Biochemist: The target is a bacterial thiamine pyrophosphate enzyme N-terminal TPP-binding domain-containing protein, and the binder is a 76-residue minibinder.

Target sequence: MVEKILDALNAHNINMATGVPDGWIVPIINGLSNDDRFDYIAAAREEECFGIAAGIAMSGKRVLVVMQNSGFLNSVGAYTTLCQKYQTPFVCLIAHRGGINDANGYDPNKYRSFEAITRGMNLFVHETTWETIATDIPKAMARSEGAGEPSFVTLTDRPAS

Starting design: MSEEAERSLRRIRQLREDIFALVIRYARSSGKDTEEFVREFDSLADQLQAEFAELLRIIRENGDREGLDEYWALRR

This is the structural model for those sequences.
């Protein structure tokens, strides 16, 4: 599962990543951190990820951002002032926590707030699955580069294994 | 490409390197001085966008088809 995702990222020249851990995406972060094909830049706070990603994109490189949905909620200001202003393309992979499938963290307020805020900001948000994520991330990257804005890819369930 | 376009291209490459270096410093500081980062980033990003616009203007005015292909490769 993770190795297939990493191979797809490398095949599409997505060799940089930044993020903050979440239990659902930690396997992806560990894979990136332990693979010499990738440069993973851990951030102390989610809002830092958007400055880091905007700069990487502006320098002409592809980058994957990873975080939990509440991390984006805390980062809207940085997103608008750094990513939207300069039309930087990248993919943000979101652990969309708090929904019905989150056995340890049913929290409808953050789940619904993420839905409402991203819709109100007119963001491109695509729900992915662990089965299709290796295809969906490169596709979202291509969409992001064509549109001149970030694409969001959400997981609404934990990894199966 | 003309000498003028080559100078613009060198400026673009330098600006991209400067932006990347800024990002690495910011990441290593654990996000300290976010206001400073935003000011420096805005300055470099504005300069980069202006330089891309200038390079495109030069290439089009000179009818440089090879330069135009190179320009779009950079913008990707």
């Amino acid at each position: 599962m993770v190795e297939k995702i990493l191979d797809a990222l490398n095949a599409h020249n997505i060799n940089m990543a930044t993020g903050v851990p979440d239990g659902w995406i930690v396997p992806i972060i560990n894979g990136l951190s332990n693979d010499d094909r990738f440069d993973y830049i851990a951030a102390a706070r989610e809002e830092e990820c958007f400055g880091i990603a905007a700069g990487i994109a502006m320098s002409g490189k592809r980058v994957l951002v990873v975080m939990q949905n509440s991390g984006f909620l805390n980062s809207v200001g940085a997103y608008t002032t750094l990513c939207q202003k300069y039309q930087t393309p990248f993919v943000c992979l979101i652990a969309h926590r708090g929904g019905i499938n989150d056995a340890n963290g049913y929290d409808p307020n953050k789940y619904r707030s993420f839905e409402a805020i991203t819709r109100g900001m007119n963001l491109f948000v695509h729900e992915t699955t662990w089965e299709t994520i290796a295809t969906d991330i490169p596709k979202a990257m291509a969409r992001s580069e064509g549109a001149g804005e970030p694409s969001f890819v959400t997981l609404t369930d934990r990894p199966a294994s | 490409m003309s000498e003028e376009a080559e100078r613009s291209l060198r400026r673009i490459r330098q600006l991209r390197e400067d932006i990347f270096a800024l990002v690495i410093r910011y990441a290593r500081s654990s996000g300290k001085d976010t206001e400073e980062f935003v000011r420096e980033f805005d300055s470099l990003a504005d300069q980069l966008q202006a330089e891309f616009a200038e390079l495109l203007r030069i290439i089009r005015e000179n009818g440089d088809r090879e330069g135009l292909d190179e320009y779009w490769a950079l913008r990707r």

How does the design sit?

Structural biologist: The structures and binding effects are all computed estimates that only experiments could confirm. The binder lays its first two helices against the target. From helix 1, Ile19, Phe20, Val23 and Ala27 cover a patch including target Ile52, Gly55, Met58 and Ser59, while Arg16 hydrogen-bonds to the Met58 backbone. From helix 2, Phe41 rests among target Ala54, Gly55, Met58, Leu82 and Tyr86. Binder Asp42 and Asp46 hydrogen-bond to that tyrosine, and Asp42 also pairs with target Lys85.

Biochemist: How does the first change to the binder, Lys32Arg, affect affinity?

Structural biologist: It is predicted to raise it, so we keep it. The lysine, in the loop between helices 1 and 2, has no lasting contact. Arginine forms a salt bridge with target Glu48 and a hydrogen bond to the backbone of target Ala42. Its broad guanidinium group probably lets it serve both partners.

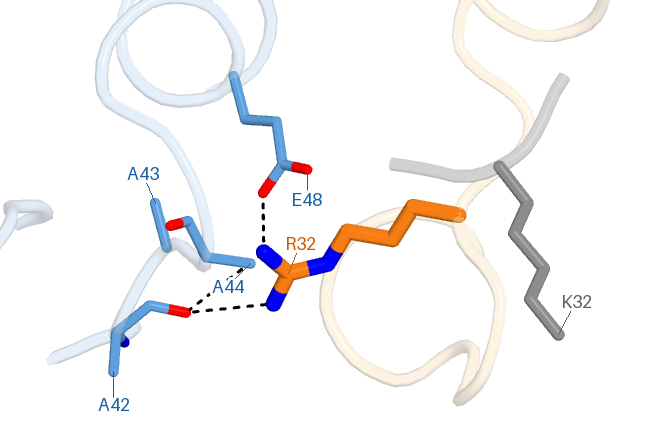
Lys32Arg near target Ala42 and Glu48, with the old side chain gray, the new one orange and target residues blue, as in all the close-ups. Only one of the repeated predictions is pictured each time, with dashes for its possible hydrogen bonds; the text goes by what most predictions agree on, which may be fewer bonds.

Biochemist: Is Ala45Val predicted to improve on the best design so far?

Structural biologist: No, it is a large step backward. In helix 2, the alanine lies against target Tyr86. Valine reaches Met58 too, but binder Arg16 and Leu48 lose their contacts with Met58, and Asp46 loses its hydrogen bond to Tyr86. A branched side chain seems to wedge this snug spot apart.

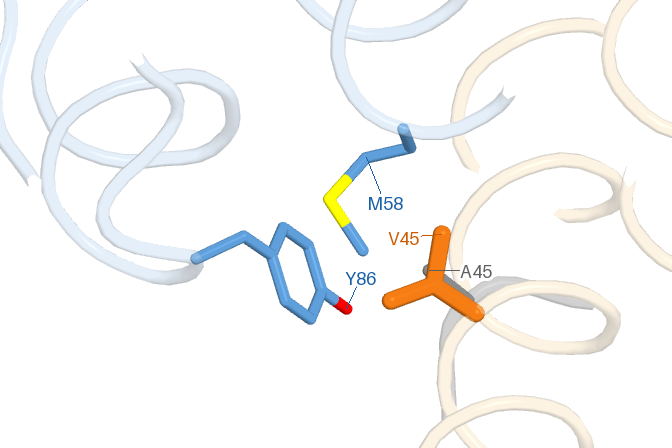
Ala45Val beside target Met58 and Tyr86.

Biochemist: Verdict on Phe37Leu?

Structural biologist: Detrimental, by prediction. The helix 2 phenylalanine covers target Gly51, where the lack of a side chain leaves room for a flat ring. Leucine makes no steady contact, and although binder Ala45 picks up Met58, Arg32 loses its backbone hydrogen bond.

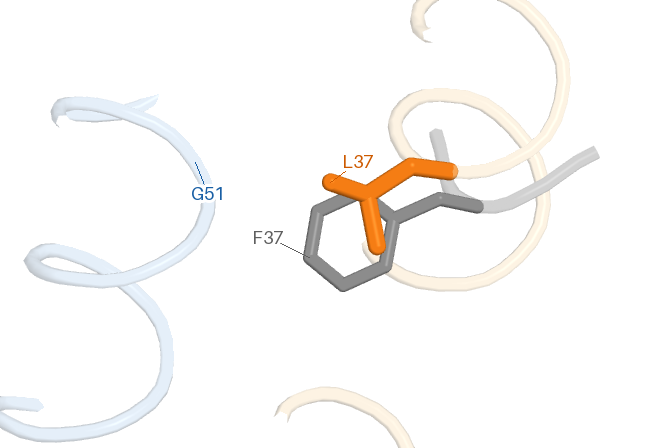
Phe37Leu near target Gly51.

Biochemist: Should Gln49His count as a downgrade?

Structural biologist: Yes, a predicted downgrade. Both side chains lean from helix 2 onto target Tyr86, so the contacts don't explain the loss.

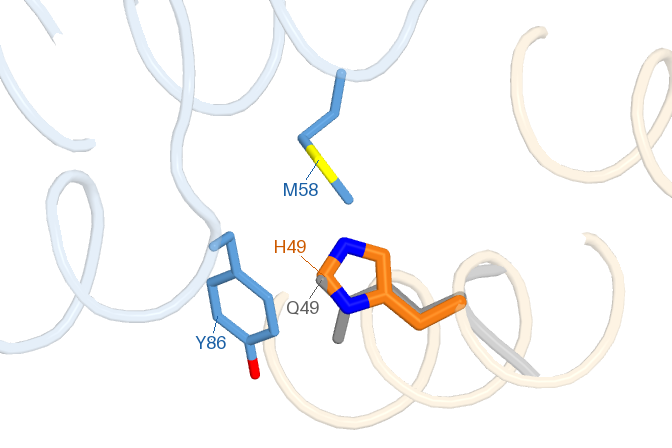
Gln49His near target Met58 and Tyr86.

Biochemist: Would Gln14Lys + Gln49Met + Glu70Ala mature affinity?

Structural biologist: No, predicted affinity stays about flat, and the set is dropped. Positions 14 and 70, in helices 1 and 3, stay clear of the target. At 49, methionine touches target Met58 in place of Tyr86, which may be an even trade.

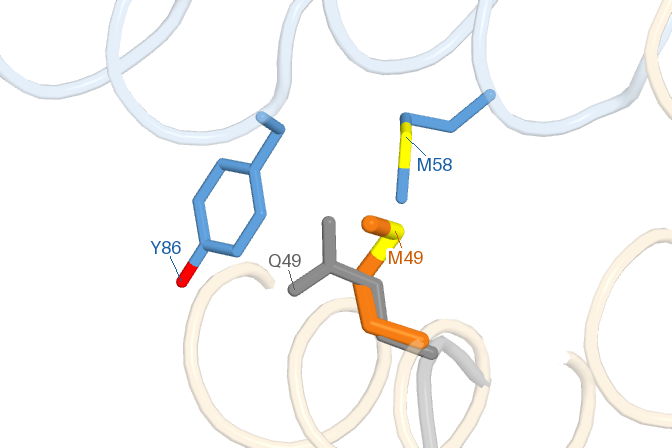
Gln49Met near target Met58 and Tyr86.

Biochemist: Does Arg16Gln strengthen or weaken the complex?

Structural biologist: Neither, as modelled, so arginine stays. Glutamine still rests on target Ser59 but gives up the hydrogen bond to the Met58 backbone. That bond and the positive charge appear to matter little here.

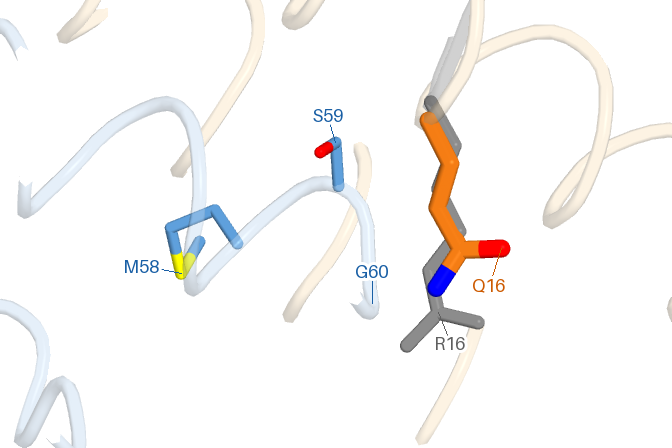
Arg16Gln alongside target Met58, Ser59 and Gly60.

Biochemist: What does Ile19Val + Phe37Leu + Asp46Glu do to affinity?

Structural biologist: It probably lowers it. The shorter valine keeps target Gly55 but loses Met58, and glutamate only grazes Tyr86, where aspartate made a hydrogen bond. Leucine does reach Gly51 this time, yet binder Arg32 again loses its backbone bond. Phe37Leu is unfavorable alone, so the cost of the other changes is unclear.

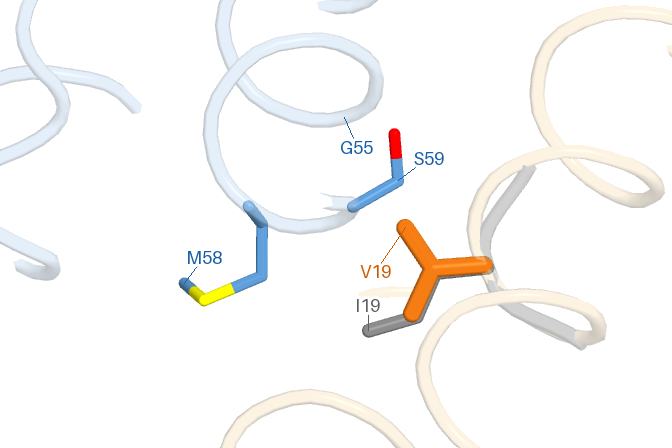
Ile19Val near target Gly55, Met58 and Ser59.

Biochemist: Does Arg16His + Tyr26Asp + Ala45Val improve on the best design so far?

Structural biologist: No, it is predicted to be far worse, with no reliable placement on the target, so we can reason only from the old contacts. Tyr26, in helix 1, lies against target Glu48 and Ile52, and aspartate would shed the ring while bringing like charges together. Ala45Val is already very costly alone, and histidine's share is unknown.

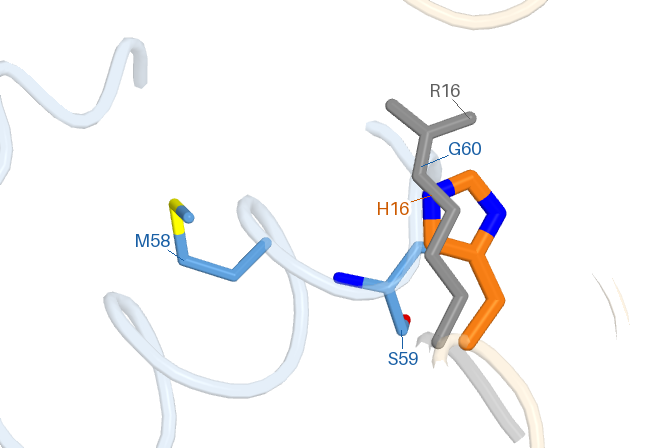
Arg16His with target Met58, Ser59 and Gly60.

Biochemist: And the verdict on Arg16Tyr + Ile24Phe + Leu48Glu?

Structural biologist: Strongly detrimental in the prediction, and again the binder's position is uncertain. Binder Leu48 sits against target Met58, a greasy neighbor that would poorly suit a carboxylate. But Ile24, which only brushes target Ile41, and Arg16 both become aromatic, so no single change can be blamed.

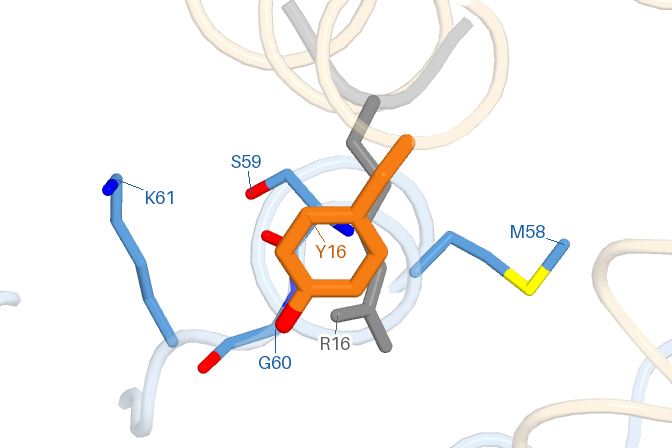
Arg16Tyr, with the variant laid onto the earlier design's pose, near target Met58, Ser59, Gly60 and Lys61.

Biochemist: Is Asp42Met a downgrade?

Structural biologist: No, a predicted upgrade, and it joins Arg32 in the best design so far. The aspartate hydrogen-bonds to target Tyr86. Methionine lies against Lys85 and Tyr86, with a backbone hydrogen bond to the tyrosine, and binder Asp46 now nestles against that ring too. A flexible nonpolar chain probably suits the ring and the lysine's hydrocarbon stem, and it sheds water more easily than a carboxylate.

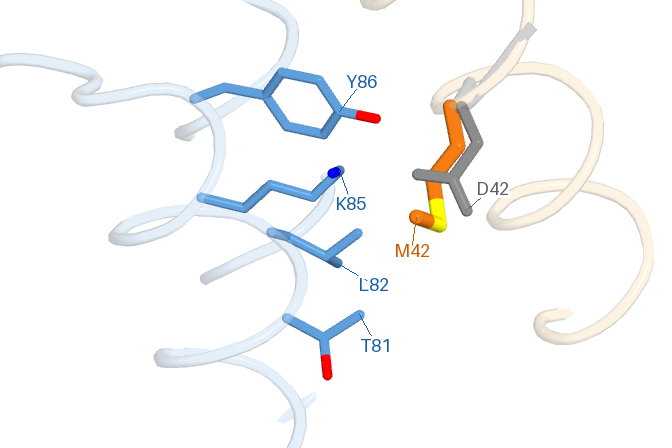
Asp42Met among target Thr81, Leu82, Lys85 and Tyr86.

Biochemist: Would Gly31Thr + Phe41Leu + Gln49Met be affinity-maturing?

Structural biologist: Yes, it matures predicted affinity, and all three carry forward. Loop position 31 stays off the target, and 49 remains on Tyr86. Leu41 touches target Gly51 and Met58, less than the phenylalanine covered. Elsewhere on the binder, Tyr26 gains a hydrogen bond to Glu48, Ala45 reaches Met58 and Asp46 forms a salt bridge with Lys85, while Met42 leaves Lys85 and Leu48 leaves Met58. The smaller leucine may let the helices settle better, but the credit belongs to the set.

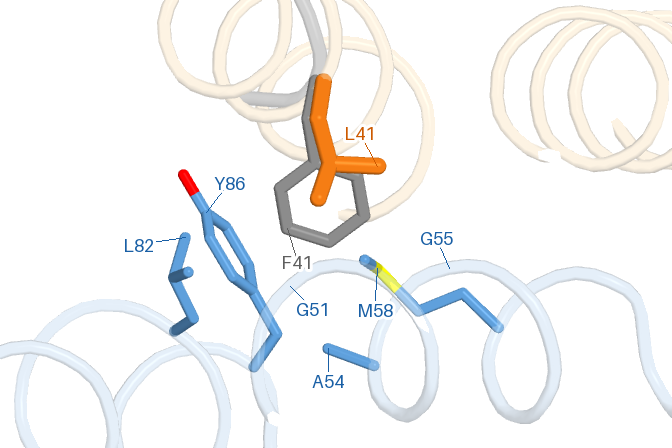
Phe41Leu amid target Gly51, Ala54, Gly55, Met58, Leu82 and Tyr86.

Biochemist: Does Phe37Tyr make the complex stronger or weaker?

Structural biologist: Neither, in the model, so phenylalanine stays. Tyrosine keeps a ring on target Gly51 and adds a hydrogen bond to its backbone. Nearby contacts shuffle, with binder Tyr26 losing its bond to Glu48 and Val23 leaving Ile52, which may cancel the gain.

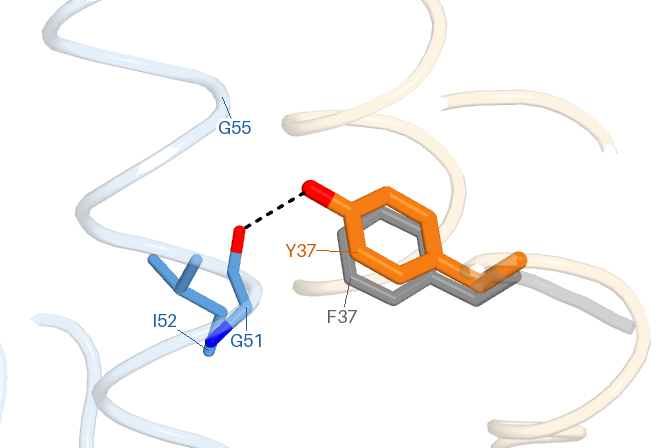
Phe37Tyr near target Gly51, Ile52 and Gly55.

Biochemist: How does Thr34Leu + Phe37Tyr + Val38Leu change affinity?

Structural biologist: It probably leaves it about unchanged, and we don't keep it. In helix 2, Leu34 meets target Glu47 and Glu48, where threonine scarcely reached Glu48. Leu38 touches Leu82 as valine did, and Tyr37 again bonds to Gly51. Binder Val23 loses Ile52 and Met42 loses its backbone bond to Tyr86, so the added bulk seems only to redistribute contacts.

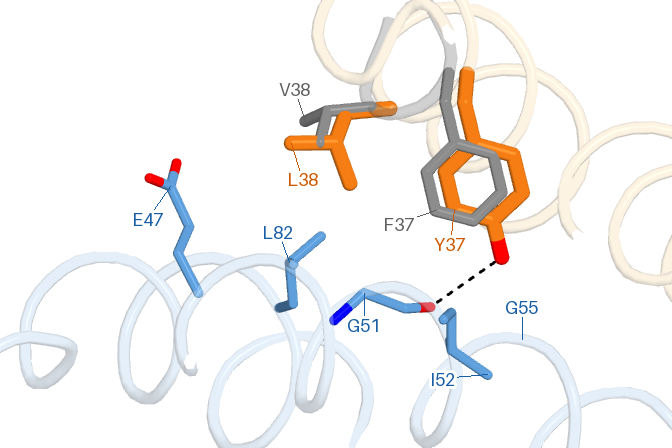
Phe37Tyr + Val38Leu near target Glu47, Gly51, Ile52, Gly55 and Leu82.

Biochemist: Is Phe37Trp + Leu41Tyr + Arg75Tyr expected to be an improvement?

Structural biologist: No, it is expected to be a big step backward. Trp37 stays on target Gly51, and position 75 in helix 3 hardly meets Gln87 either way. Tyr41 regains the original phenylalanine's neighbors and hydrogen-bonds to the Leu82 backbone. However, binder Val23 loses Ile56, Tyr26 its bond to Glu48, and Ala45 its contact with Met58. The larger rings may crowd the interface, though their effects can't be separated.

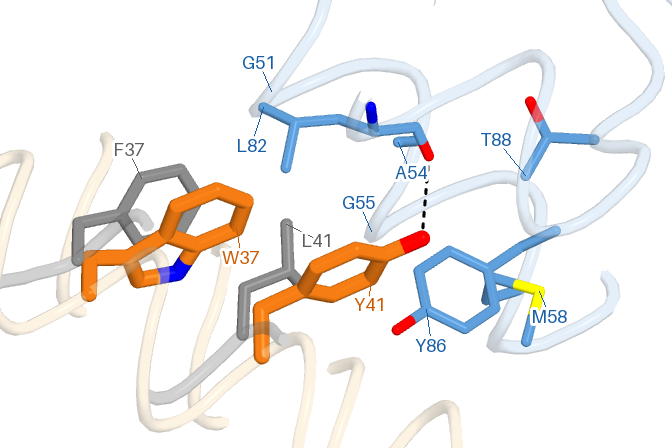
Leu41Tyr + Phe37Trp against target Gly51, Gly55, Met58, Leu82 and Tyr86.

Biochemist: What is the verdict on Arg16Gln in the current design?

Structural biologist: Neutral again, as computed, and arginine remains. This time glutamine keeps both the contact with target Ser59 and the bond to the Met58 backbone. The outcome is similar with or without that bond, suggesting it is dispensable.

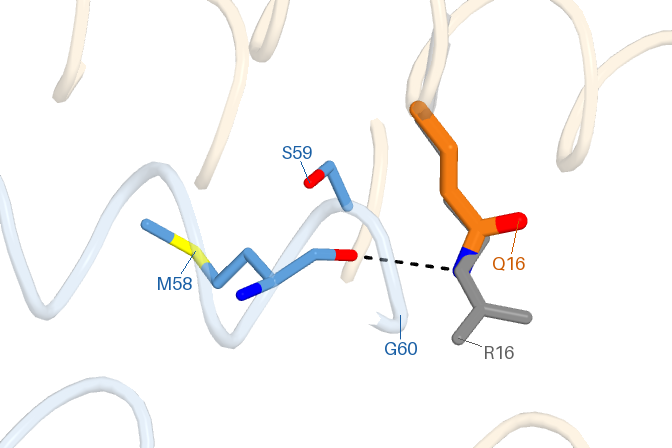
Arg16Gln beside target Met58, Ser59 and Gly60.

Biochemist: Would Glu40Gln be a downgrade?

Structural biologist: No, essentially a lateral move in the prediction, and it isn't adopted. Neither side chain at this helix 2 position engages the target, which fits the charge making little difference.

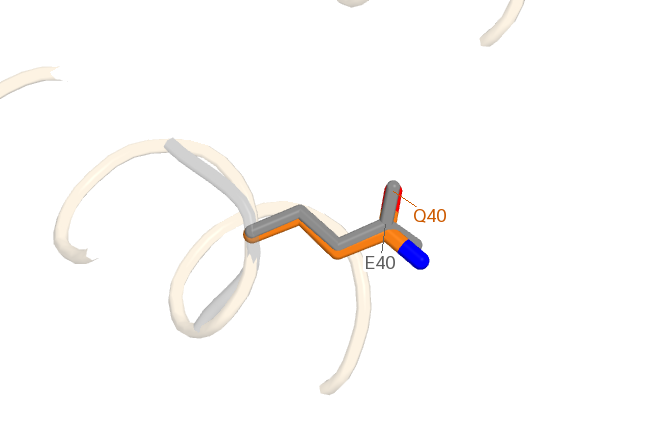
Glu40Gln, with no target residue close enough to draw.

Biochemist: Which design is best overall?

Structural biologist: The one with Gly31Thr + Lys32Arg + Phe41Leu + Asp42Met + Gln49Met. It is predicted to bind far better than the start, with a confidently modelled interface.

Final design: MSEEAERSLRRIRQLREDIFALVIRYARSSTRDTEEFVRELMSLADQLMAEFAELLRIIRENGDREGLDEYWALRR

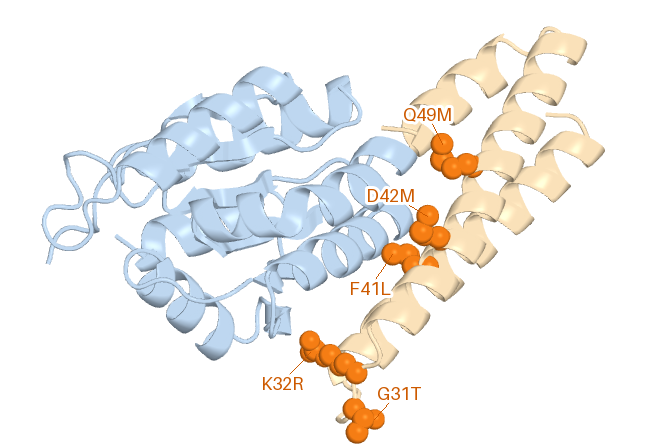
The whole final complex, with the target pale blue, the binder pale orange and the side chains that differ from the start as orange spheres.

Biochemist: So what does this target want from a binder?

Structural biologist: The predictions favor a close-fitting nonpolar center with polar anchors around it. Binder Ile19, Phe20, Val23 and Leu41 cover the target helix running from Gly51 to Ser59, with phenylalanine or tyrosine at 37 over Gly51. Around target Tyr86, they favor methionine at 42 and a small alanine at 45, accompanied by Met49 and by Asp46, which also pairs with Lys85. At target Glu48, they favor arginine at 32, with Tyr26 alongside. Position 16 tolerates glutamine, as does 40.

They disfavor valine at 45, leucine at 37 and histidine at 49. Acids at binder positions 26 and 48, and bigger rings at 37 and 41, are suspect too, though only from combined changes. An added contact is best judged by what it displaces elsewhere.